# Nanobody swaps against the glycine cleavage system H protein

The target is the glycine cleavage system H protein of *Uruburuella suis*.

Target sequence: MSASELYIGEDTDRQFVVVDLSKAATWELFERIRDGMAAIVPEYIPQFEGEYAGGVMSISGLQAEAFVQVSQIIMQACSAAVLQPFNADLKTALEADLRFKNAAV

Starting nanobody, numbered sequentially along the chain: QVQLVESGGGLVRPGGSLRLSCAASGSTSHIIRMGWYRQAPGKQRELVARIGRRGSTDYADSVKGRFTISRDNAKNAVYLQMNSLKPEDTAVYYCNASTLRGRLYEYWGQGTQVTVSS

This is the structural model for those sequences.
């Protein structure tokens, strides 16, 4: 029932980009992302919470500006011990997303 | 938009078996999970079994060890093998699919009746 992965978005071939996590890491990220959304995109919080209660954690619906800011929250959250095993996968998936790449140009 | 068509319901004696099938059509590439719910008269719809994109499964406690969910990704179909059926399994069984396209969407079939009676 509980989420154990983060859906990032789709790649250029329209395949899901998903990062596998532990349940503990998923909970840690959920809290940090939700708390950060209050200043970034508070209107997304009901959807984020509702999907998480249904066992899905996803940022695939974020617009580009919010995606970049939430990505920075996730990368900063990677200092938490529970997230350390997943840091490289998280960073790689976030930085490869077009919403992130287009902002870097 | 996803359309779901169930089949395989019917009448069976206690201890018998049935196999339910559900085929998905439409925008099926965004399905992240499929499953079966059931609703008996006067009761709320409840999860029976669910299978995700990577094959992870989740079962109601009342059906563990008796029911098996499986998925054919090539056909976009999900199956429920129901063994050791009991009268309390009597219900309408609904196929469900969840899609993720910027947000989560839920789709339901029309349901198929399963009746377990002597």
């Amino acid at each position: 029932m509980s989420a154990s992965e983060l859906y990032i978005g789709e790649d250029t071939d329209r395949q899901f980009v998903v990062v596998d996590l532990s349940k503990a890491a998923t909970w840690e990220l959920f809290e940090r992302i939700r708390d950060g959304m209050a200043a970034i995109v508070p209107e997304y919080i009901p959807q984020f919470e509702g999907e998480y209660a249904g066992g899905v954690m996803s940022i695939s619906g974020l617009q580009a500006e919010a995606f970049v800011q939430v990505s920075q929250i996730i990368m900063q959250a990677c200092s938490a011990a529970v997230l350390q095993p997943f840091n490289a996968d998280l960073k790689t998936a976030l930085e490869a997303d077009l919403r992130f790449k287009n902002a870097a140009v | 938009q996803v359309q779901l068509v169930e089949s395989g319901g019917g009448l069976v004696r206690p201890g018998g078996s049935l196999r339910l099938s559900c085929a998905a059509s439409g925008s099926t590439s965004h399905i992240i999970r499929m499953g079966w719910y059931r609703q008996a008269p006067g009761k709320q719809r409840e999860l029976v079994a669910r299978i995700g994109r990577r094959g992870s499964t989740d079962y109601a406690d009342s059906v563990k060890g008796r029911f098996t969910i499986s998925r054919d990704n090539a056909k976009n179909a999900v199956y429920l093998q129901m063994n050791s059926l009991k009268p309390e399994d009597t219900a309408v069984y609904y196929c469900n699919a969840s899609t993720l396209r910027g947000r989560l969407y839920e789709y339901w079939g029309q349901g198929t009746q399963v009746t377990v009676s002597s």

All structures and binding changes described here are computed predictions, not measurements.

## Round 1: isoleucine 32 to leucine, serine 56 to lysine, tyrosine 105 to valine

With these swaps, the binder is predicted to hold the target about as firmly as before. Leu32 keeps isoleucine's packing against target Tyr7 and Val56 but loses Phe16. Lys56 gains a hydrogen bond to target Ser4, and position 105 makes no lasting contact either way. Loss and gain may cancel. The starting design remains the parent sequence, the best so far and the basis for further swaps.

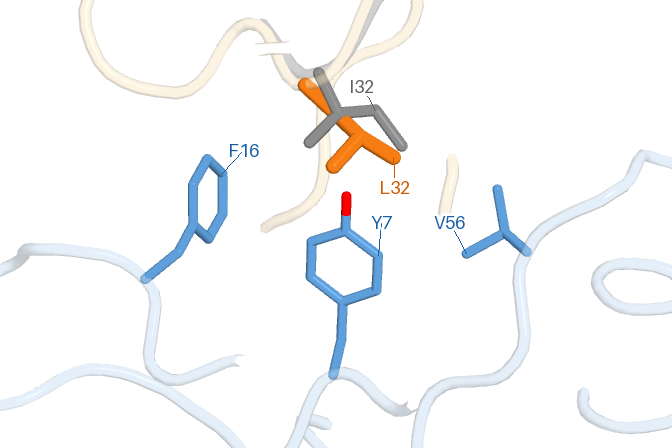
Isoleucine 32 to leucine, with the old side chain gray, the new one orange, and target Tyr7, Phe16 and Val56 blue. These views use one predicted model apiece and draw its polar contacts as dashes; the text goes by what most predictions agree on, which may be fewer bonds.

## Round 2: serine 29 to asparagine, glycine 102 to aspartate, arginine 103 to alanine

In simulations, this variant binds far less favorably than the parent sequence and is discarded. In the parent, the Gly102 backbone hydrogen-bonds to target Gln47, Arg103 grazes target Gln47 and Glu51, and Ser29 brushes target Phe16. The variant cannot be placed reliably. A more negative loop near target Glu51 may be responsible, but no swap is tested alone.

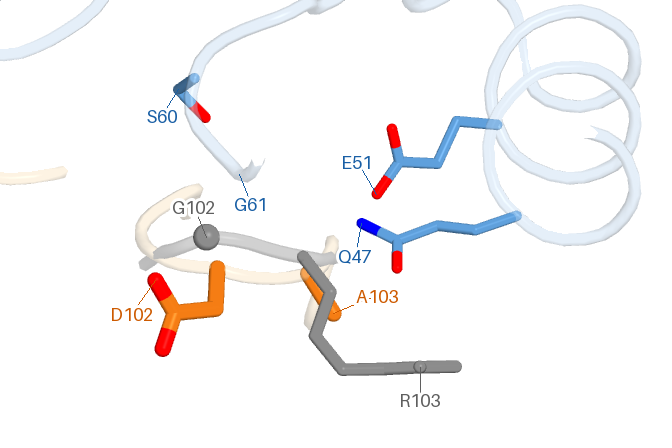
Glycine 102 to aspartate and arginine 103 to alanine, with target Gln47, Glu51, Ser60 and Gly61.

## Round 3: arginine 54 to lysine

With lysine here, the binder's modelled hold is essentially unchanged, and the parent sequence stands. Arginine forms salt bridges with target Glu5 and Asp20, whereas the shorter lysine keeps only the latter. A new hydrogen bond from binder Arg53 to target Tyr7 may compensate.

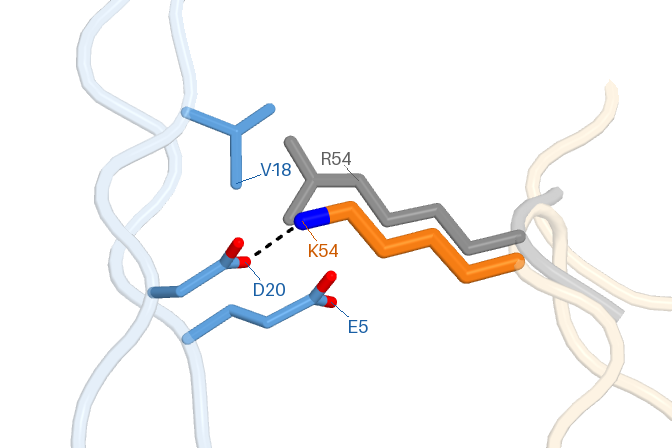
Arginine 54 to lysine, with target Glu5, Val18 and Asp20.

## Round 4: histidine 30 to arginine, serine 56 to arginine

This variant outperforms the parent sequence in predicted binding and replaces it. In CDR1, Arg30 turns histidine's hydrogen bond with target Glu10 into a salt bridge, adds a hydrogen bond to the target Arg14 backbone, and still rests against Phe16. In CDR2, Arg56 gains a hydrogen bond to target Ser4, while binder Arg54 loses its bridge to target Glu5. Arginine's reach and charge plausibly help, though the swaps share the credit.

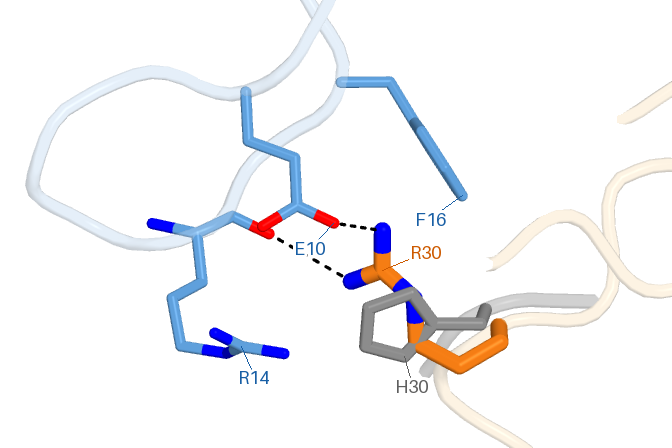
Histidine 30 to arginine, with target Glu10, Arg14 and Phe16.

## Round 5: arginine 30 to glutamate

Per the model, this swap probably impairs recognition of the target, so Arg30 stays. Glutamate loses both the salt bridge and the backbone hydrogen bond, and only skims target Phe16. A shorter, negative side chain seems ill suited to facing target Glu10.

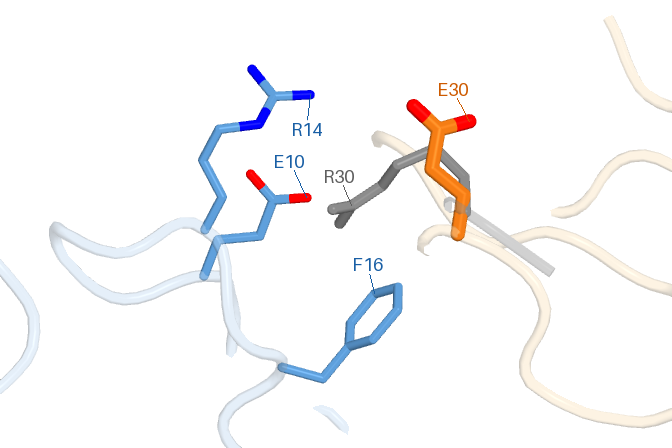
Arginine 30 to glutamate, with target Glu10, Arg14 and Phe16.

## Round 6: arginine 33 to aspartate, arginine 103 to glutamate

In the calculations, this pair appears to compromise binding severely and is dropped. In the parent sequence, Arg33 hydrogen-bonds to the target Gly54 backbone, and Arg103 hydrogen-bonds to and lies against target Gln47. The variant has no dependable binding geometry. Carboxylates cannot replace arginine as hydrogen-bond donors, which could matter at either site.

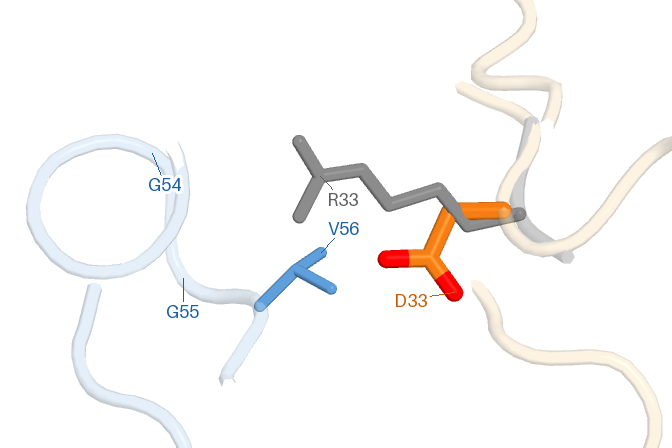
Arginine 33 to aspartate, laid onto the parent's pose, with target Gly54, Gly55 and Val56.

## Round 7: arginine 54 to phenylalanine

With phenylalanine here, the binder is expected to hold the target less firmly, and Arg54 is retained. The ring trades the salt bridge with target Asp20 for packing against Glu5 and Val18, while binder Arg56 takes over the bridge. A bulky aromatic group may fit poorly beside these target acids.

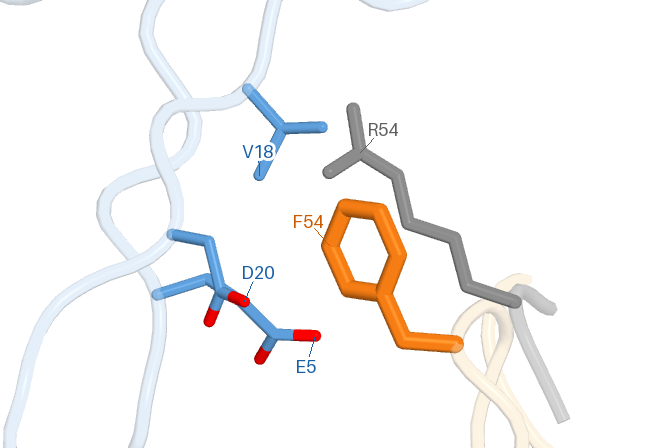
Arginine 54 to phenylalanine, with target Glu5, Val18 and Asp20.

## Round 8: arginine 54 to glutamate, tyrosine 59 to phenylalanine

In simulations, this variant binds about as favorably as the parent sequence, which is kept. Glu54 makes no persistent contact, and either ring at position 59 only brushes target Met1. The salt bridge to target Asp20 thus looks dispensable, and its loss alone is unlikely to explain round 7.

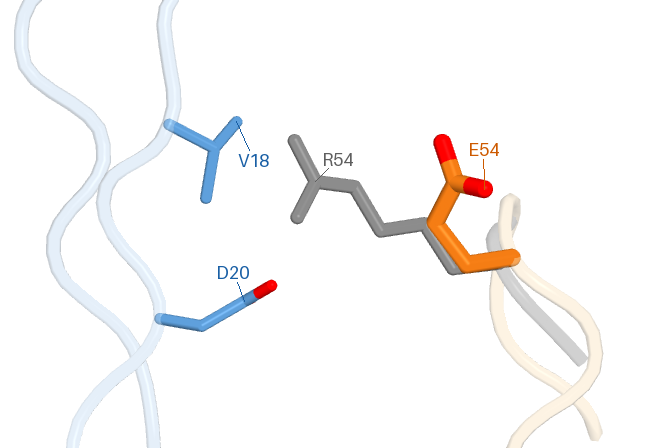
Arginine 54 to glutamate, with target Val18 and Asp20.

## Round 9: glycine 52 to methionine

With methionine here, the binder's predicted hold tightens, and the swap joins the parent sequence. Glycine has no stable contact, whereas Met52 nestles against target Met1 as binder Leu47 lets go of it. Binder Arg50 gains packing against target Gly54, and binder Arg56 now meets target Ala3 and hydrogen-bonds to the Ser2 backbone. The flexible, nonpolar side chain probably fills space beside the target's N-terminus.

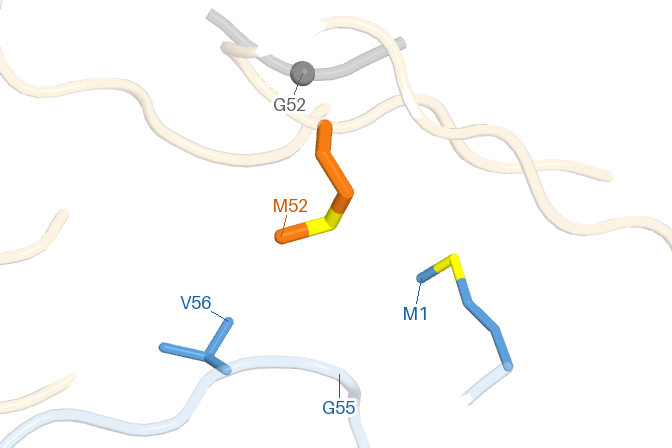
Glycine 52 to methionine, with target Met1, Gly55 and Val56.

## Round 10: arginine 56 to lysine, leucine 100 to isoleucine

This variant greatly underperforms the parent sequence in computed binding and is set aside. Lys56 keeps the bond to target Ser4 but loses Ala3 and the backbone bonds to Ser2 and Gly55. Ile100 retains target Phe16 but gives up Tyr7 and Ser58. Binder Arg30 also loses its bond to target Arg14. Lysine's less extensive hydrogen bonding and isoleucine's branching near the backbone may both contribute.

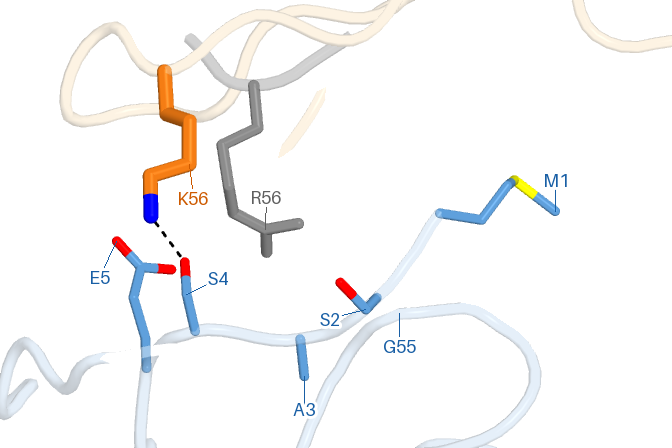
Arginine 56 to lysine, with target Met1 through Glu5 and Gly55.

## Round 11: leucine 104 to arginine

Per the model, this swap probably impairs recognition greatly, so Leu104 stays. Arginine keeps the contacts with target Glu51 and adds a hydrogen bond to its backbone, but loses leucine's packing against target Val56. Binder Arg56 also releases target Ser2 and Ala3. Nonpolar packing seems worth more here than another polar bond.

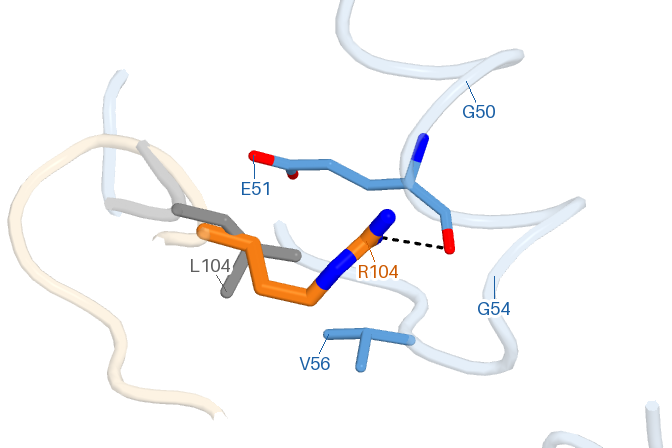
Leucine 104 to arginine, with target Gly50, Glu51, Gly54 and Val56.

## Round 12: leucine 100 to tyrosine, glycine 102 to histidine, arginine 103 to aspartate

In the calculations, these swaps appear to compromise binding badly, and none is kept. No trustworthy arrangement of the complex emerges. Larger residues may crowd the places where binder Leu100 meets target Tyr7, Phe16 and Ser58 and binder Gly102 meets target Gln47. Asp103 may also repel target Glu51, but the effects cannot be separated.

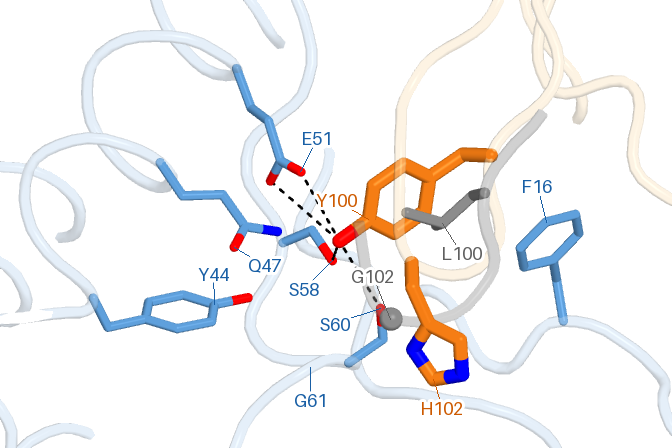
Leucine 100 to tyrosine and glycine 102 to histidine, with target residues including Phe16, Tyr44, Gln47 and Ser58.

## Round 13: arginine 50 to tyrosine, arginine 101 to aspartate, tyrosine 105 to glutamate

With these swaps, the binder is predicted to hold the target more firmly, and all three enter the parent sequence. Where Arg101 has no lasting contact, Asp101 forms a salt bridge with target Arg14, despite lying near target Glu10. Tyr50 keeps target Met1 but loses Gly54, and position 105 still has no stable partner. Binder Arg33 gains packing against target Met1, while binder Arg56 loses target Ser2, Ala3 and Gly55. The new charge pair is a plausible cause, though it is not isolated.

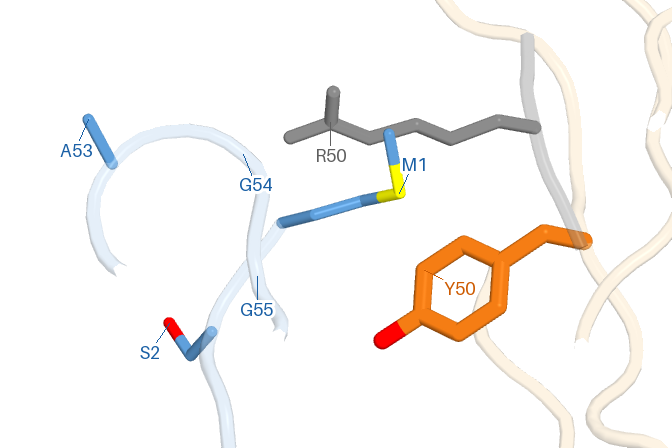
Arginine 50 to tyrosine, with target Met1, Ser2, Ala53, Gly54 and Gly55.

## Round 14: isoleucine 32 to lysine, tyrosine 50 to isoleucine, arginine 54 to lysine

With this combination, the modelled hold loosens sharply, and the parent sequence stands. The variant's placement is too uncertain to assign contacts. Since Lys54 is tolerated in round 3, suspicion falls on burying the charge of Lys32 among target Tyr7, Phe16 and Val56. Removing the Tyr50 ring from target Met1 may also matter.

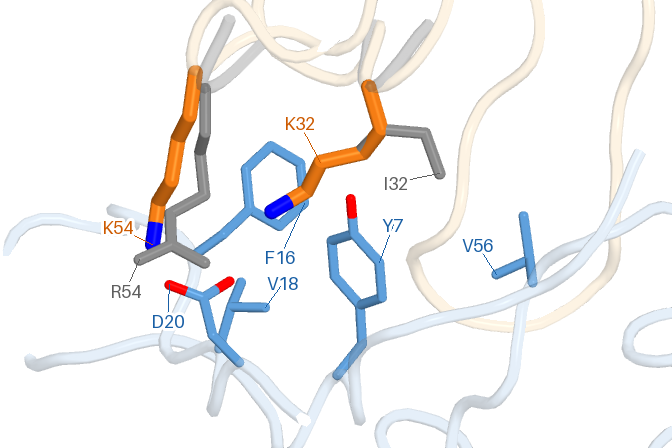
Isoleucine 32 to lysine and arginine 54 to lysine, laid onto the parent's pose, with target Tyr7, Phe16, Val18, Asp20 and Val56.

## Round 15: glutamate 106 to glutamine

This variant underperforms the parent sequence in predicted binding, so Glu106 stays. Neither side chain engages the target consistently, and the contacts do not explain the result.

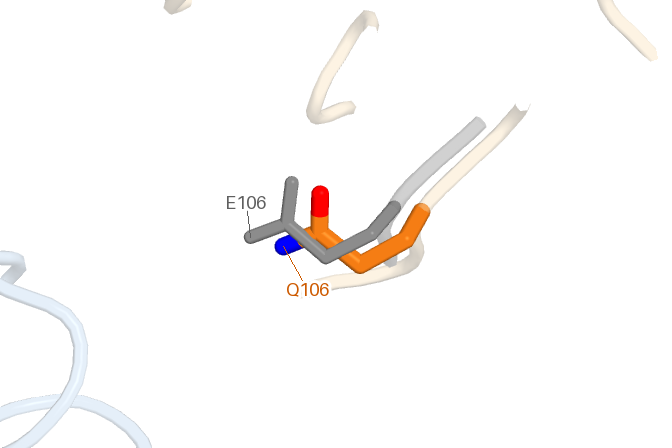
Glutamate 106 to glutamine, with no target residue close enough to draw.

## Round 16: serine 98 to threonine

Per the model, this swap probably leaves recognition intact, and the parent sequence is retained. Neither small hydroxyl side chain makes a lasting contact with the target.

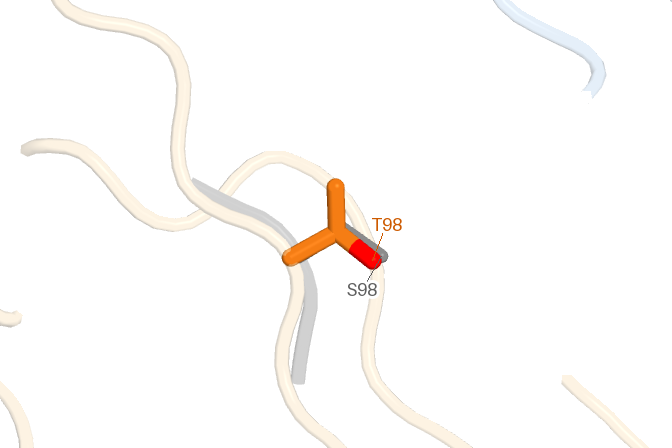
Serine 98 to threonine, with no target residue near enough to show.

## The resulting design

The best design comes from round 13. It carries histidine 30 to arginine, arginine 50 to tyrosine, glycine 52 to methionine, serine 56 to arginine, arginine 101 to aspartate and tyrosine 105 to glutamate. Its predicted binding is far better than the starting design's, and its interface is modelled with confidence.

Final sequence: QVQLVESGGGLVRPGGSLRLSCAASGSTSRIIRMGWYRQAPGKQRELVAYIMRRGRTDYADSVKGRFTISRDNAKNAVYLQMNSLKPEDTAVYYCNASTLDGRLEEYWGQGTQVTVSS

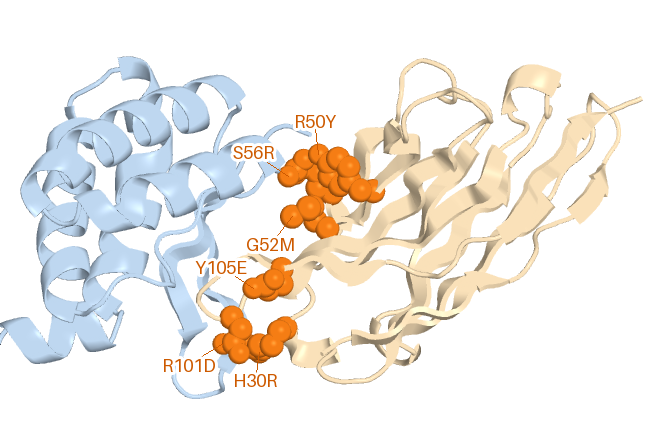
The whole final complex, with the target pale blue, the binder pale orange, and side chains that differ from the start as orange spheres.

## What this target wants from a binder

The predictions favor an aliphatic core, with binder Ile32, Leu100 and Leu104 together covering target Tyr7, Phe16 and Val56. Around it, they favor matched charges: binder Arg30 facing target Glu10 and, less certainly, binder Asp101 facing target Arg14. At the target's N-terminus, they favor methionine at binder position 52 against target Met1, with binder Arg56 reaching target Ser4 and Glu5. Binder Arg33 and the backbones of Gly102 and Leu104 supply hydrogen bonds to target Gly54, Gln47 and Glu51, respectively. Binder position 54 appears to accept either charge.

On the binder, the predictions disfavor glutamate at 30, phenylalanine at 54, arginine at 104 and, for unclear reasons, glutamine at 106. Evidence from combined swaps also cautions against a charge at 32, an acid at 33, and replacing Leu100, Gly102 or Arg103.